# Designing a minibinder against a Pseudonocardia DUF4262 protein

The target is a DUF4262 domain-containing protein from Pseudonocardia, or possibly one domain of it.

Target sequence: MCAMCASESYEQVVADLAETVREHGWAVRVVYGTGRRPPWAYTVGLGSSGLPELVVTGLPAERAVDLLNDVAEHVLDAGVAPRPGERAAAALEYVEVAEPDAHLVHAVALYGEGRRAVQVVWADEAGRWPWDPAAGGVQPVLGPRSPDAPPLT

Its site takes in an N-terminal helical stretch, a strand leading into an arginine-bearing loop, and a helical patch further along the chain. We approach it with a 91-residue helical minibinder.

Starting binder: QEVERLAEAIENFKKFMKSLSPDVKQLIKSLLDNGGEIDEEEFAELLKDMSEDEADDMMFDVLQFLQASGASEESVGKVKDELTSIIKSLQ

Predicted complex (target, then binder):
């Protein structure tokens, strides 16, 4: 593939993404995992409303998209940025993403560097959080856990 | 404002393209030349001197390129499955 052809295709991808954000308030992008890299997903567009983008790691694409759409709808309704350490639900906790520009490539493409991101950290069906050594490392947490967060139990 | 953001996005994509290793560029070219099919012998030769981490990083960059270039979810998933299978078979 020539570089000029790839650039024209990328231009169309970015334009389509911007239209989705304009029509629906945000879009969700999925980053596929590999053998050593769990998948992740993130929102694009919440930053235009003064809110951090949302991130989730370690979930299959369909589940990640559903979760981010649900949380994004809630965050927009409230109009209040999710706070690190706050529990969005019994099994969901917010963590500030360190170095968000490294993970949110399409958000950087549309809106430039410097946007905040908050990860929606999930507990598994057994109630285990990723900070529990028994959790197995399938959900990378992209920043330090808030010291204000409630006890894991 | 929209025009400026688009120009920045294209510039950032060009930087990403320049950052791809020669091995990643070779694999992408091979995929395109073969209609989206991976030549197992060519890929095995490319992998022979790579660590598992290097092969995984190469696969990640290929998938990111395909997504940035507008490939469908189905196509990206198929390439992921094929690359994963070949890497596994060579271990």
């Amino acid at each position: 593939m020539c570089a000029m052809c790839a650039s024209e295709s990328y231009e169309q991808v970015v334009a389509d993404l911007a239209e989705t954000v304009r029509e629906h308030g945000w879009a969700v992008r999925v980053v596929y995992g590999t053998g050593r890299r769990p998948p992740w997903a993130y929102t694009v567009g919440l930053g235009s409303s003064g809110l951090p983008e949302l991130v989730v790691t370690g979930l299959p694409a369909e589940r990640a998209v559903d979760l981010l759409n649900d949380v994004a709808e809630h965050v927009l309704d409230a109009g209040v940025a999710p706070r690190p350490g706050e529990r969005a639900a019994a099994a969901l906790e917010y963590v500030e993403v360190a170095e968000p520009d490294a993970h949110l490539v399409h958000a950087v493409a549309l809106y430039g560097e410097g946007r905040r991101a908050v990860q929606v950290v999930w507990a598994d069906e057994a109630g285990r959080w990723p900070w529990d050594p028994a959790a197995g490392g399938v959900q990378p947490v992209l920043g330090p856990r808030s010291p204000d967060a409630p006890p894991l139990t | 404002q929209e025009v400026e953001r688009l120009a920045e996005a294209i510039e950032n994509f060009k930087k990403f393209m320049k950052s791809l290793s020669p091995d990643v560029k070779q694999l992408i070219k091979s995929l395109l030349d073969n209609g989206g099919e991976i030549d197992e012998e060519e890929f095995a030769e490319l992998l022979k001197d790579m660590s598992e981490d290097e092969a995984d990083d190469m696969m990640f960059d290929v998938l990111q390129f395909l997504q940035a270039s507008g490939a469908s979810e189905e196509s990206v998933g198929k390439v992921k499955d094929e690359l994963t299978s070949i890497i596994k078979s060579l271990q």

Every structure and every change in binding here is a computed prediction, not an observation. Each trial makes one mutation in the baseline, the best design so far.

## Binder helices 1 and 5

With the binder's Glu8 changed to Val, is predicted binding tightened or loosened? Seemingly neither. In helix 1, neither residue makes steady contact with the target, so trading a charge for a small hydrophobic group has little to disturb. The baseline keeps Glu8.

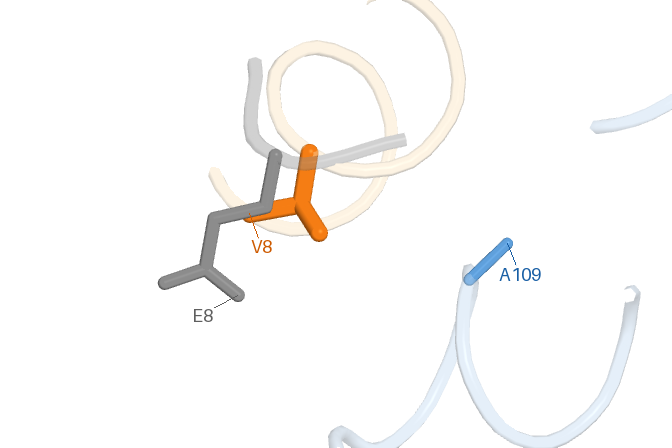
Binder Glu8 to Val near target Ala109, with the old side chain in gray, the new one in orange and the target in blue. Dashes in these pictures mark polar contacts in a single prediction; a bond that most other predictions lack is treated as absent in the text.

Would the Ser89 to Ala variant be a stronger or a weaker candidate? Neither; it is predicted to be equivalent. This position near the end of helix 5 has no lasting contact with the target, with or without its hydroxyl. Ser89 stays.

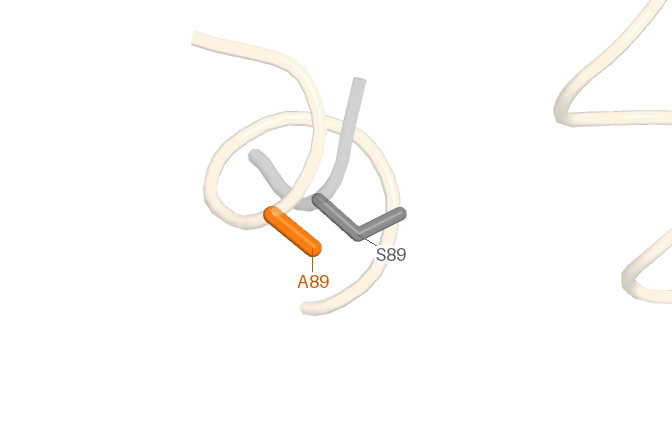
Binder Ser89 to Ala, with no target residue close enough to draw.

Is Gly77 to Glu expected to increase affinity? Yes, an increase is expected. The glycine, also in helix 5, has no steady contact, whereas the glutamate lies against the target's Tyr32. Its methylene groups can cover part of an aromatic ring, and glutamate generally suits a helix better than glycine. Either effect could outweigh the contact lost between binder Phe60 and target Trp40. Glu77 joins the baseline.

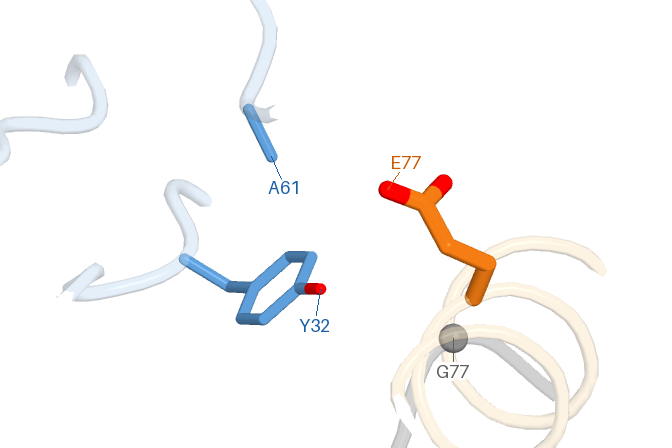
Binder Gly77 to Glu, with target Tyr32 and Ala61.

## Around the target's Tyr10 and Ala109

Does Ala68 to Ser raise, lower or preserve binding? It is predicted to raise it. Both small side chains rest against the target's Tyr10 from helix 4, and the only other change is that binder Lys80 loses its hydrogen bond to the backbone of target Gly33. The contacts do not explain the gain, but Ser68 is carried forward.

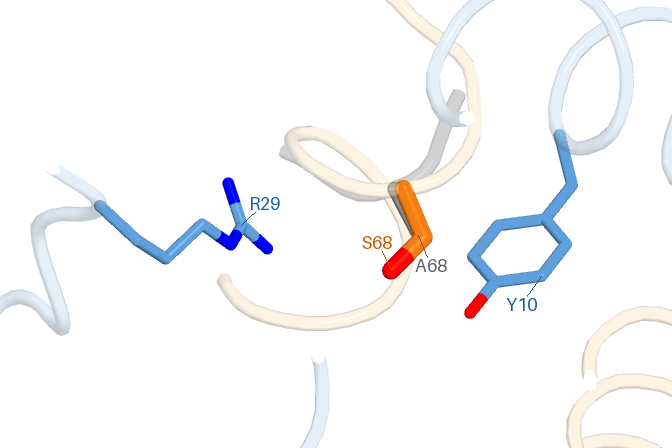
Binder Ala68 to Ser, with target Tyr10 and Arg29.

How does Ala9 to Ile affect the computed favourability of binding? It goes down sharply. The alanine in helix 1 sits against the target's Ala109, while the isoleucine meets target Tyr10 instead. A bulky, branched side chain probably cannot fit where the methyl group does, and may shift the helix. We keep Ala9.

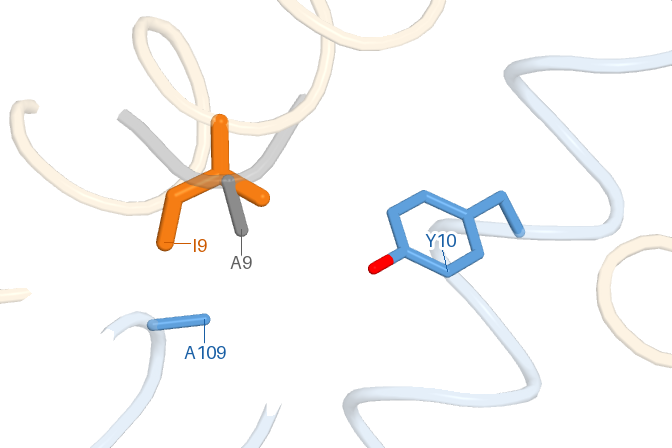
Binder Ala9 to Ile, with target Tyr10 and Ala109.

Is Arg5 to Pro positive, negative or null for predicted affinity? Negative, most likely. From helix 1, the arginine hydrogen-bonds to the backbone of target Leu110 and lies along Tyr111. Proline only grazes target Ala109 and Leu110, and binder Met17 loses touch with target Ala6. Proline lacks both the reach and the hydrogen-bond donors, and it may strain the helix too. Arg5 remains.

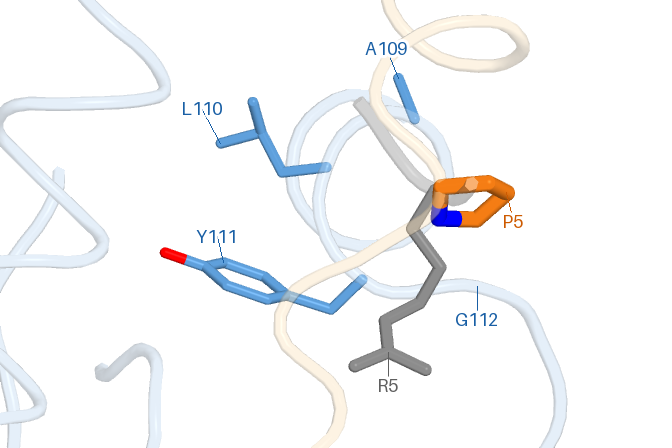
Binder Arg5 to Pro, with target Ala109, Leu110, Tyr111 and Gly112.

## The arginine loop, a binder loop and helix 1

With Asp56 changed to Ser, is modelled binding tightened or loosened? Loosened, by the look of it. This helix 4 aspartate engages the target's loop extensively: it hydrogen-bonds to Thr34 and to the backbone of Gly35 and Arg36, leans on Arg36, and forms a salt bridge with Arg37. Serine bonds only to Thr34. A short, neutral hydroxyl apparently cannot stand in for a carboxylate among backbone amides and arginines, so Asp56 is retained.

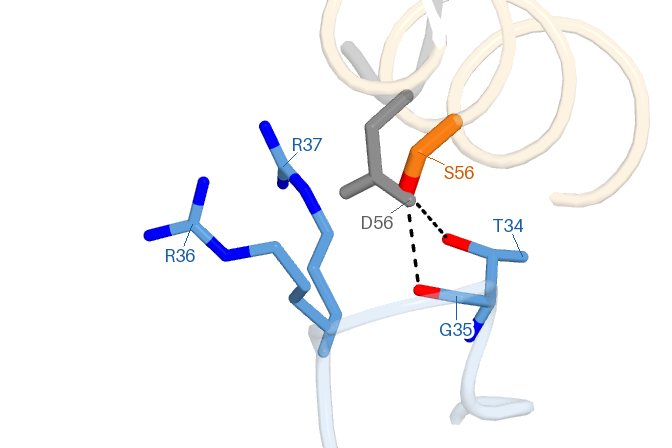
Binder Asp56 to Ser, with target Thr34, Gly35, Arg36 and Arg37.

Would Asp39 to Thr make a stronger or a weaker candidate? Neither, the prediction suggests. This aspartate lies in a binder loop, where neither it nor threonine holds any contact with the target. With no partner across the interface, its charge seems to matter little. The baseline is unchanged.

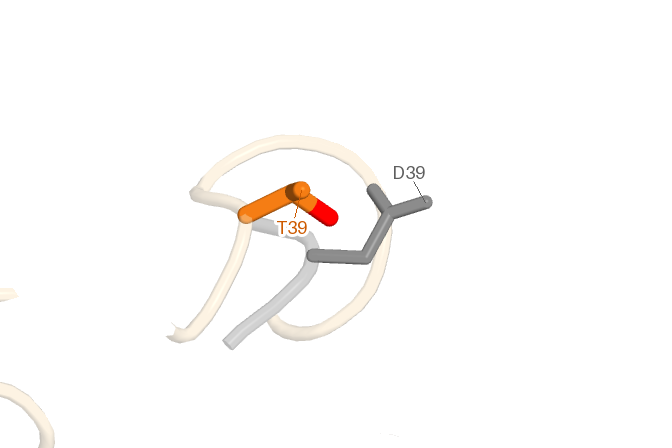
Binder Asp39 to Thr, with no target residue within drawing range.

Should we expect Arg5 to Tyr to increase affinity? No; a decrease is expected. The ring spreads across the target from Ala109 to Gly112, but the hydrogen bond to the Leu110 backbone disappears, as does binder Met17's contact with target Ala6. Proline also loses that bond, which suggests that it is worth more here than broad surface contact. We stay with arginine.

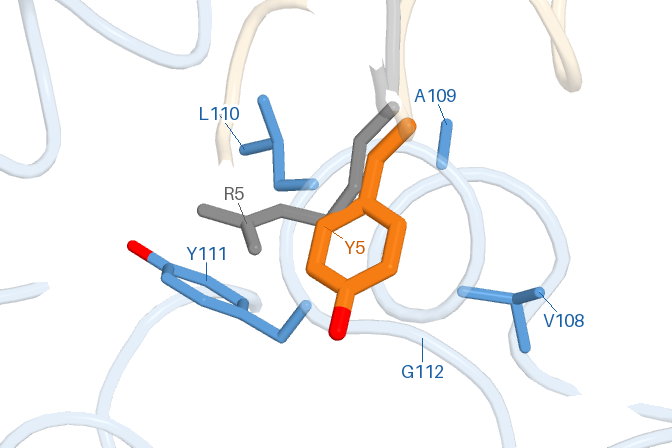
Binder Arg5 to Tyr, with the target stretch from Val108 to Gly112.

Does Ile10 to Leu raise, lower or preserve predicted binding? It preserves it. These helix 1 alternatives have the same size and similar hydrophobicity, and both nestle against the target's Glu11. Binder Met17 again lets go of target Ala6, so that loss alone probably does not account for the results at position 5. Ile10 stays.

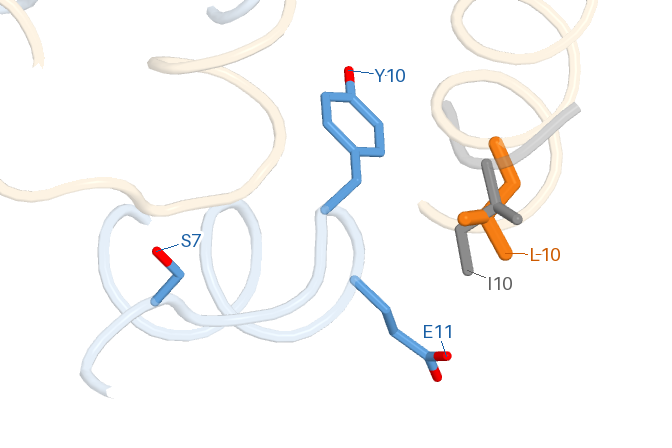
Binder Ile10 to Leu, with target Ser7, Tyr10 and Glu11.

What does Asp56 to Lys do to the computed favourability of binding? It falls steeply. No reliable bound arrangement emerges, so there are no new contacts to read. We can infer that a positive charge is unwelcome beside the target's Arg36 and Arg37, and lysine cannot accept the hydrogen bonds that aspartate does. Removing the negative charge is costly, and reversing it appears costlier still. Asp56 is kept.

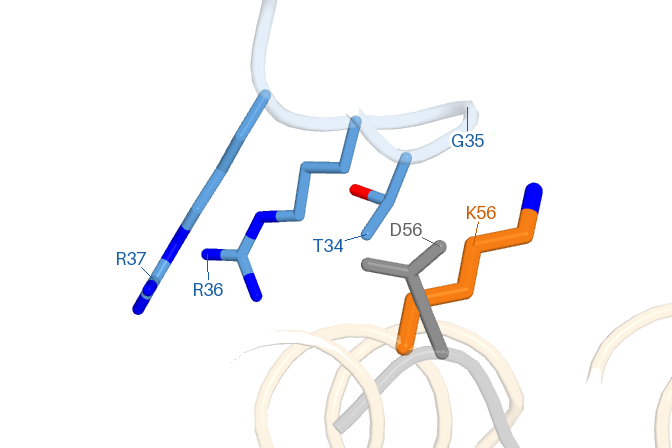
Binder Asp56 to Lys, with the target loop from Thr34 to Arg37.

How would you rate Ile10 to Glu for affinity: positive, negative or null? Negative, as modelled. Where isoleucine offers a nonpolar surface to the target's Glu11, glutamate brings a second negative charge close to it. Repulsion is the likely cause, since the accompanying loss of binder Met17's contact with target Ala6 is tolerated in the leucine variant. The mutation is set aside.

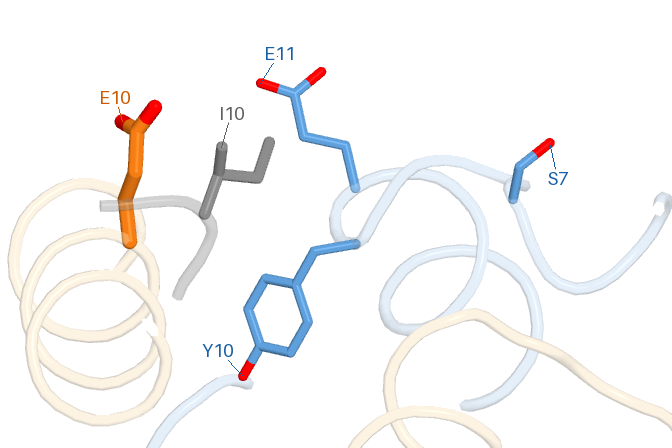
Binder Ile10 to Glu, with target Ser7, Tyr10 and Glu11.

With Asp57 changed to Tyr, does predicted binding tighten or loosen? It loosens greatly. The aspartate, in helix 4, forms a salt bridge with the target's Arg37, and the tyrosine variant cannot be placed on the target with confidence. Lost charge pairing, added bulk or both could be responsible, and this trial cannot separate them. The baseline keeps Asp57.

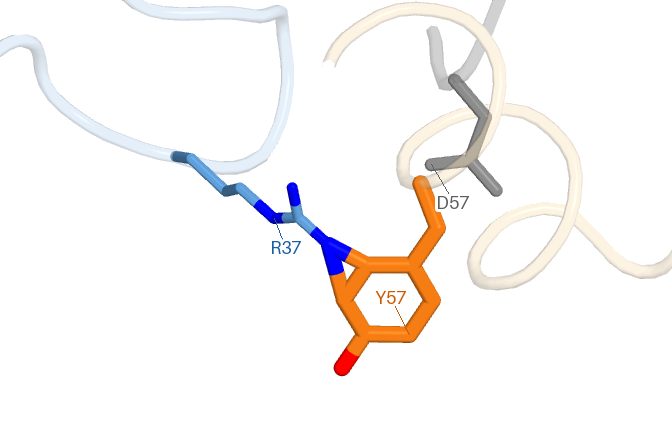
Binder Asp57 to Tyr, with target Arg37.

## Along the target's helices

Would Ser69 to Gln give a stronger or a weaker candidate? Stronger, according to the prediction. The serine in helix 4 only brushes the target's Ser9 and Val13. Glutamine reaches further, touching target Ala6 and hydrogen-bonding both to its backbone and to Ser9. A longer side chain with an amide tip seems well matched to these polar groups.

The surroundings adjust as well. Binder Met17 and Ile28 meet target Met1, and binder Lys80 regains its bond to the target's Gly33 backbone, while binder Met17 and Phe65 leave target Ala6. Gln69 enters the baseline.

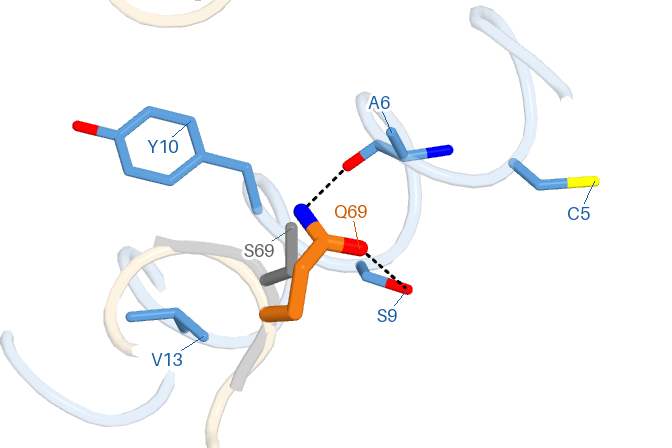
Binder Ser69 to Gln, with target Cys5, Ala6, Ser9, Tyr10 and Val13.

Is Ile10 to Tyr expected to increase affinity? No; the expectation is a decrease. Isoleucine fits against the target's Glu11, but the larger ring only skims Ser7 and Glu11. Although binder Ala9 gains contact with target Val14, binder Arg5 leaves target Tyr111, binder Ile28 leaves target Met1, and binder Gln69 loses its bond to target Ser9. The ring may be unsettling the wider interface. Taken with leucine and glutamate, this points to a medium-sized aliphatic residue here, and Ile10 remains.

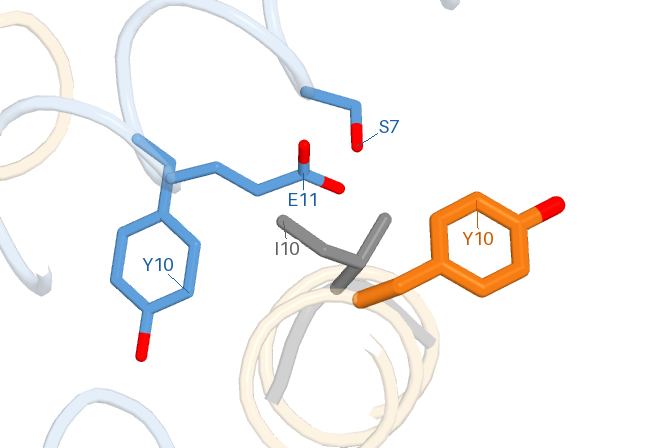
Binder Ile10 to Tyr, with target Ser7, Tyr10 and Glu11.

Does Glu73 to Ile raise, lower or preserve binding? It raises it, as computed. The glutamate in helix 5 makes only glancing contact with the target's Tyr32, whereas isoleucine settles against target Ala61 and Glu62. Binder Leu63 also gains contact with target Tyr32, and binder Gln67 with target Arg29. Removing a negative charge near Glu62 while adding nonpolar surface plausibly lets the proteins sit closer. Ile73 is adopted.

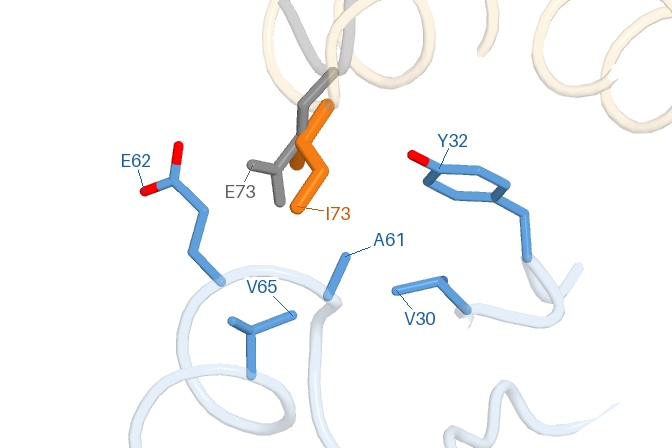
Binder Glu73 to Ile, with target Val30, Tyr32, Ala61, Glu62 and Val65.

## The interface as a whole

The best design combines Gly77 to Glu, Ala68 to Ser, Ser69 to Gln and Glu73 to Ile. It is predicted to bind far better than the starting design, and its interface is modelled with confidence.

Final binder: QEVERLAEAIENFKKFMKSLSPDVKQLIKSLLDNGGEIDEEEFAELLKDMSEDEADDMMFDVLQFLQSQGASIESVEKVKDELTSIIKSLQ

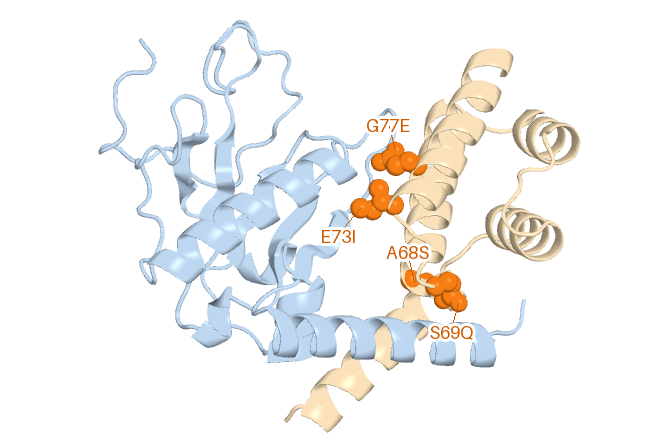
The final complex, with the target in pale blue, the binder in pale orange and side chains that differ from the start as orange spheres.

What, then, does this target want? At its Thr34 to Arg37 loop, the predictions favor carboxylates at binder positions 56 and 57. Binder Asp53, Met59 and Phe60 also contact that loop, though no trial tests them.

In binder helix 1, they favor arginine at position 5, able to reach the target's Leu110 backbone, a small residue at 9, and isoleucine or leucine at 10. Against the target's N-terminal helix, they prefer glutamine's long, polar side chain at binder position 69 and, for unclear reasons, serine at 68. In helix 5, they favor nonpolar isoleucine at 73, beside target Ala61 and Glu62, and glutamate over glycine at 77, where it can reach target Tyr32.

Binder positions 8, 39 and 89 appear indifferent to the mutations tried. The predictions argue against losing or reversing the negative charge facing the target's arginines, placing an acid beside its Glu11, putting proline or tyrosine at binder position 5, and adding bulk at binder positions 9 and 10.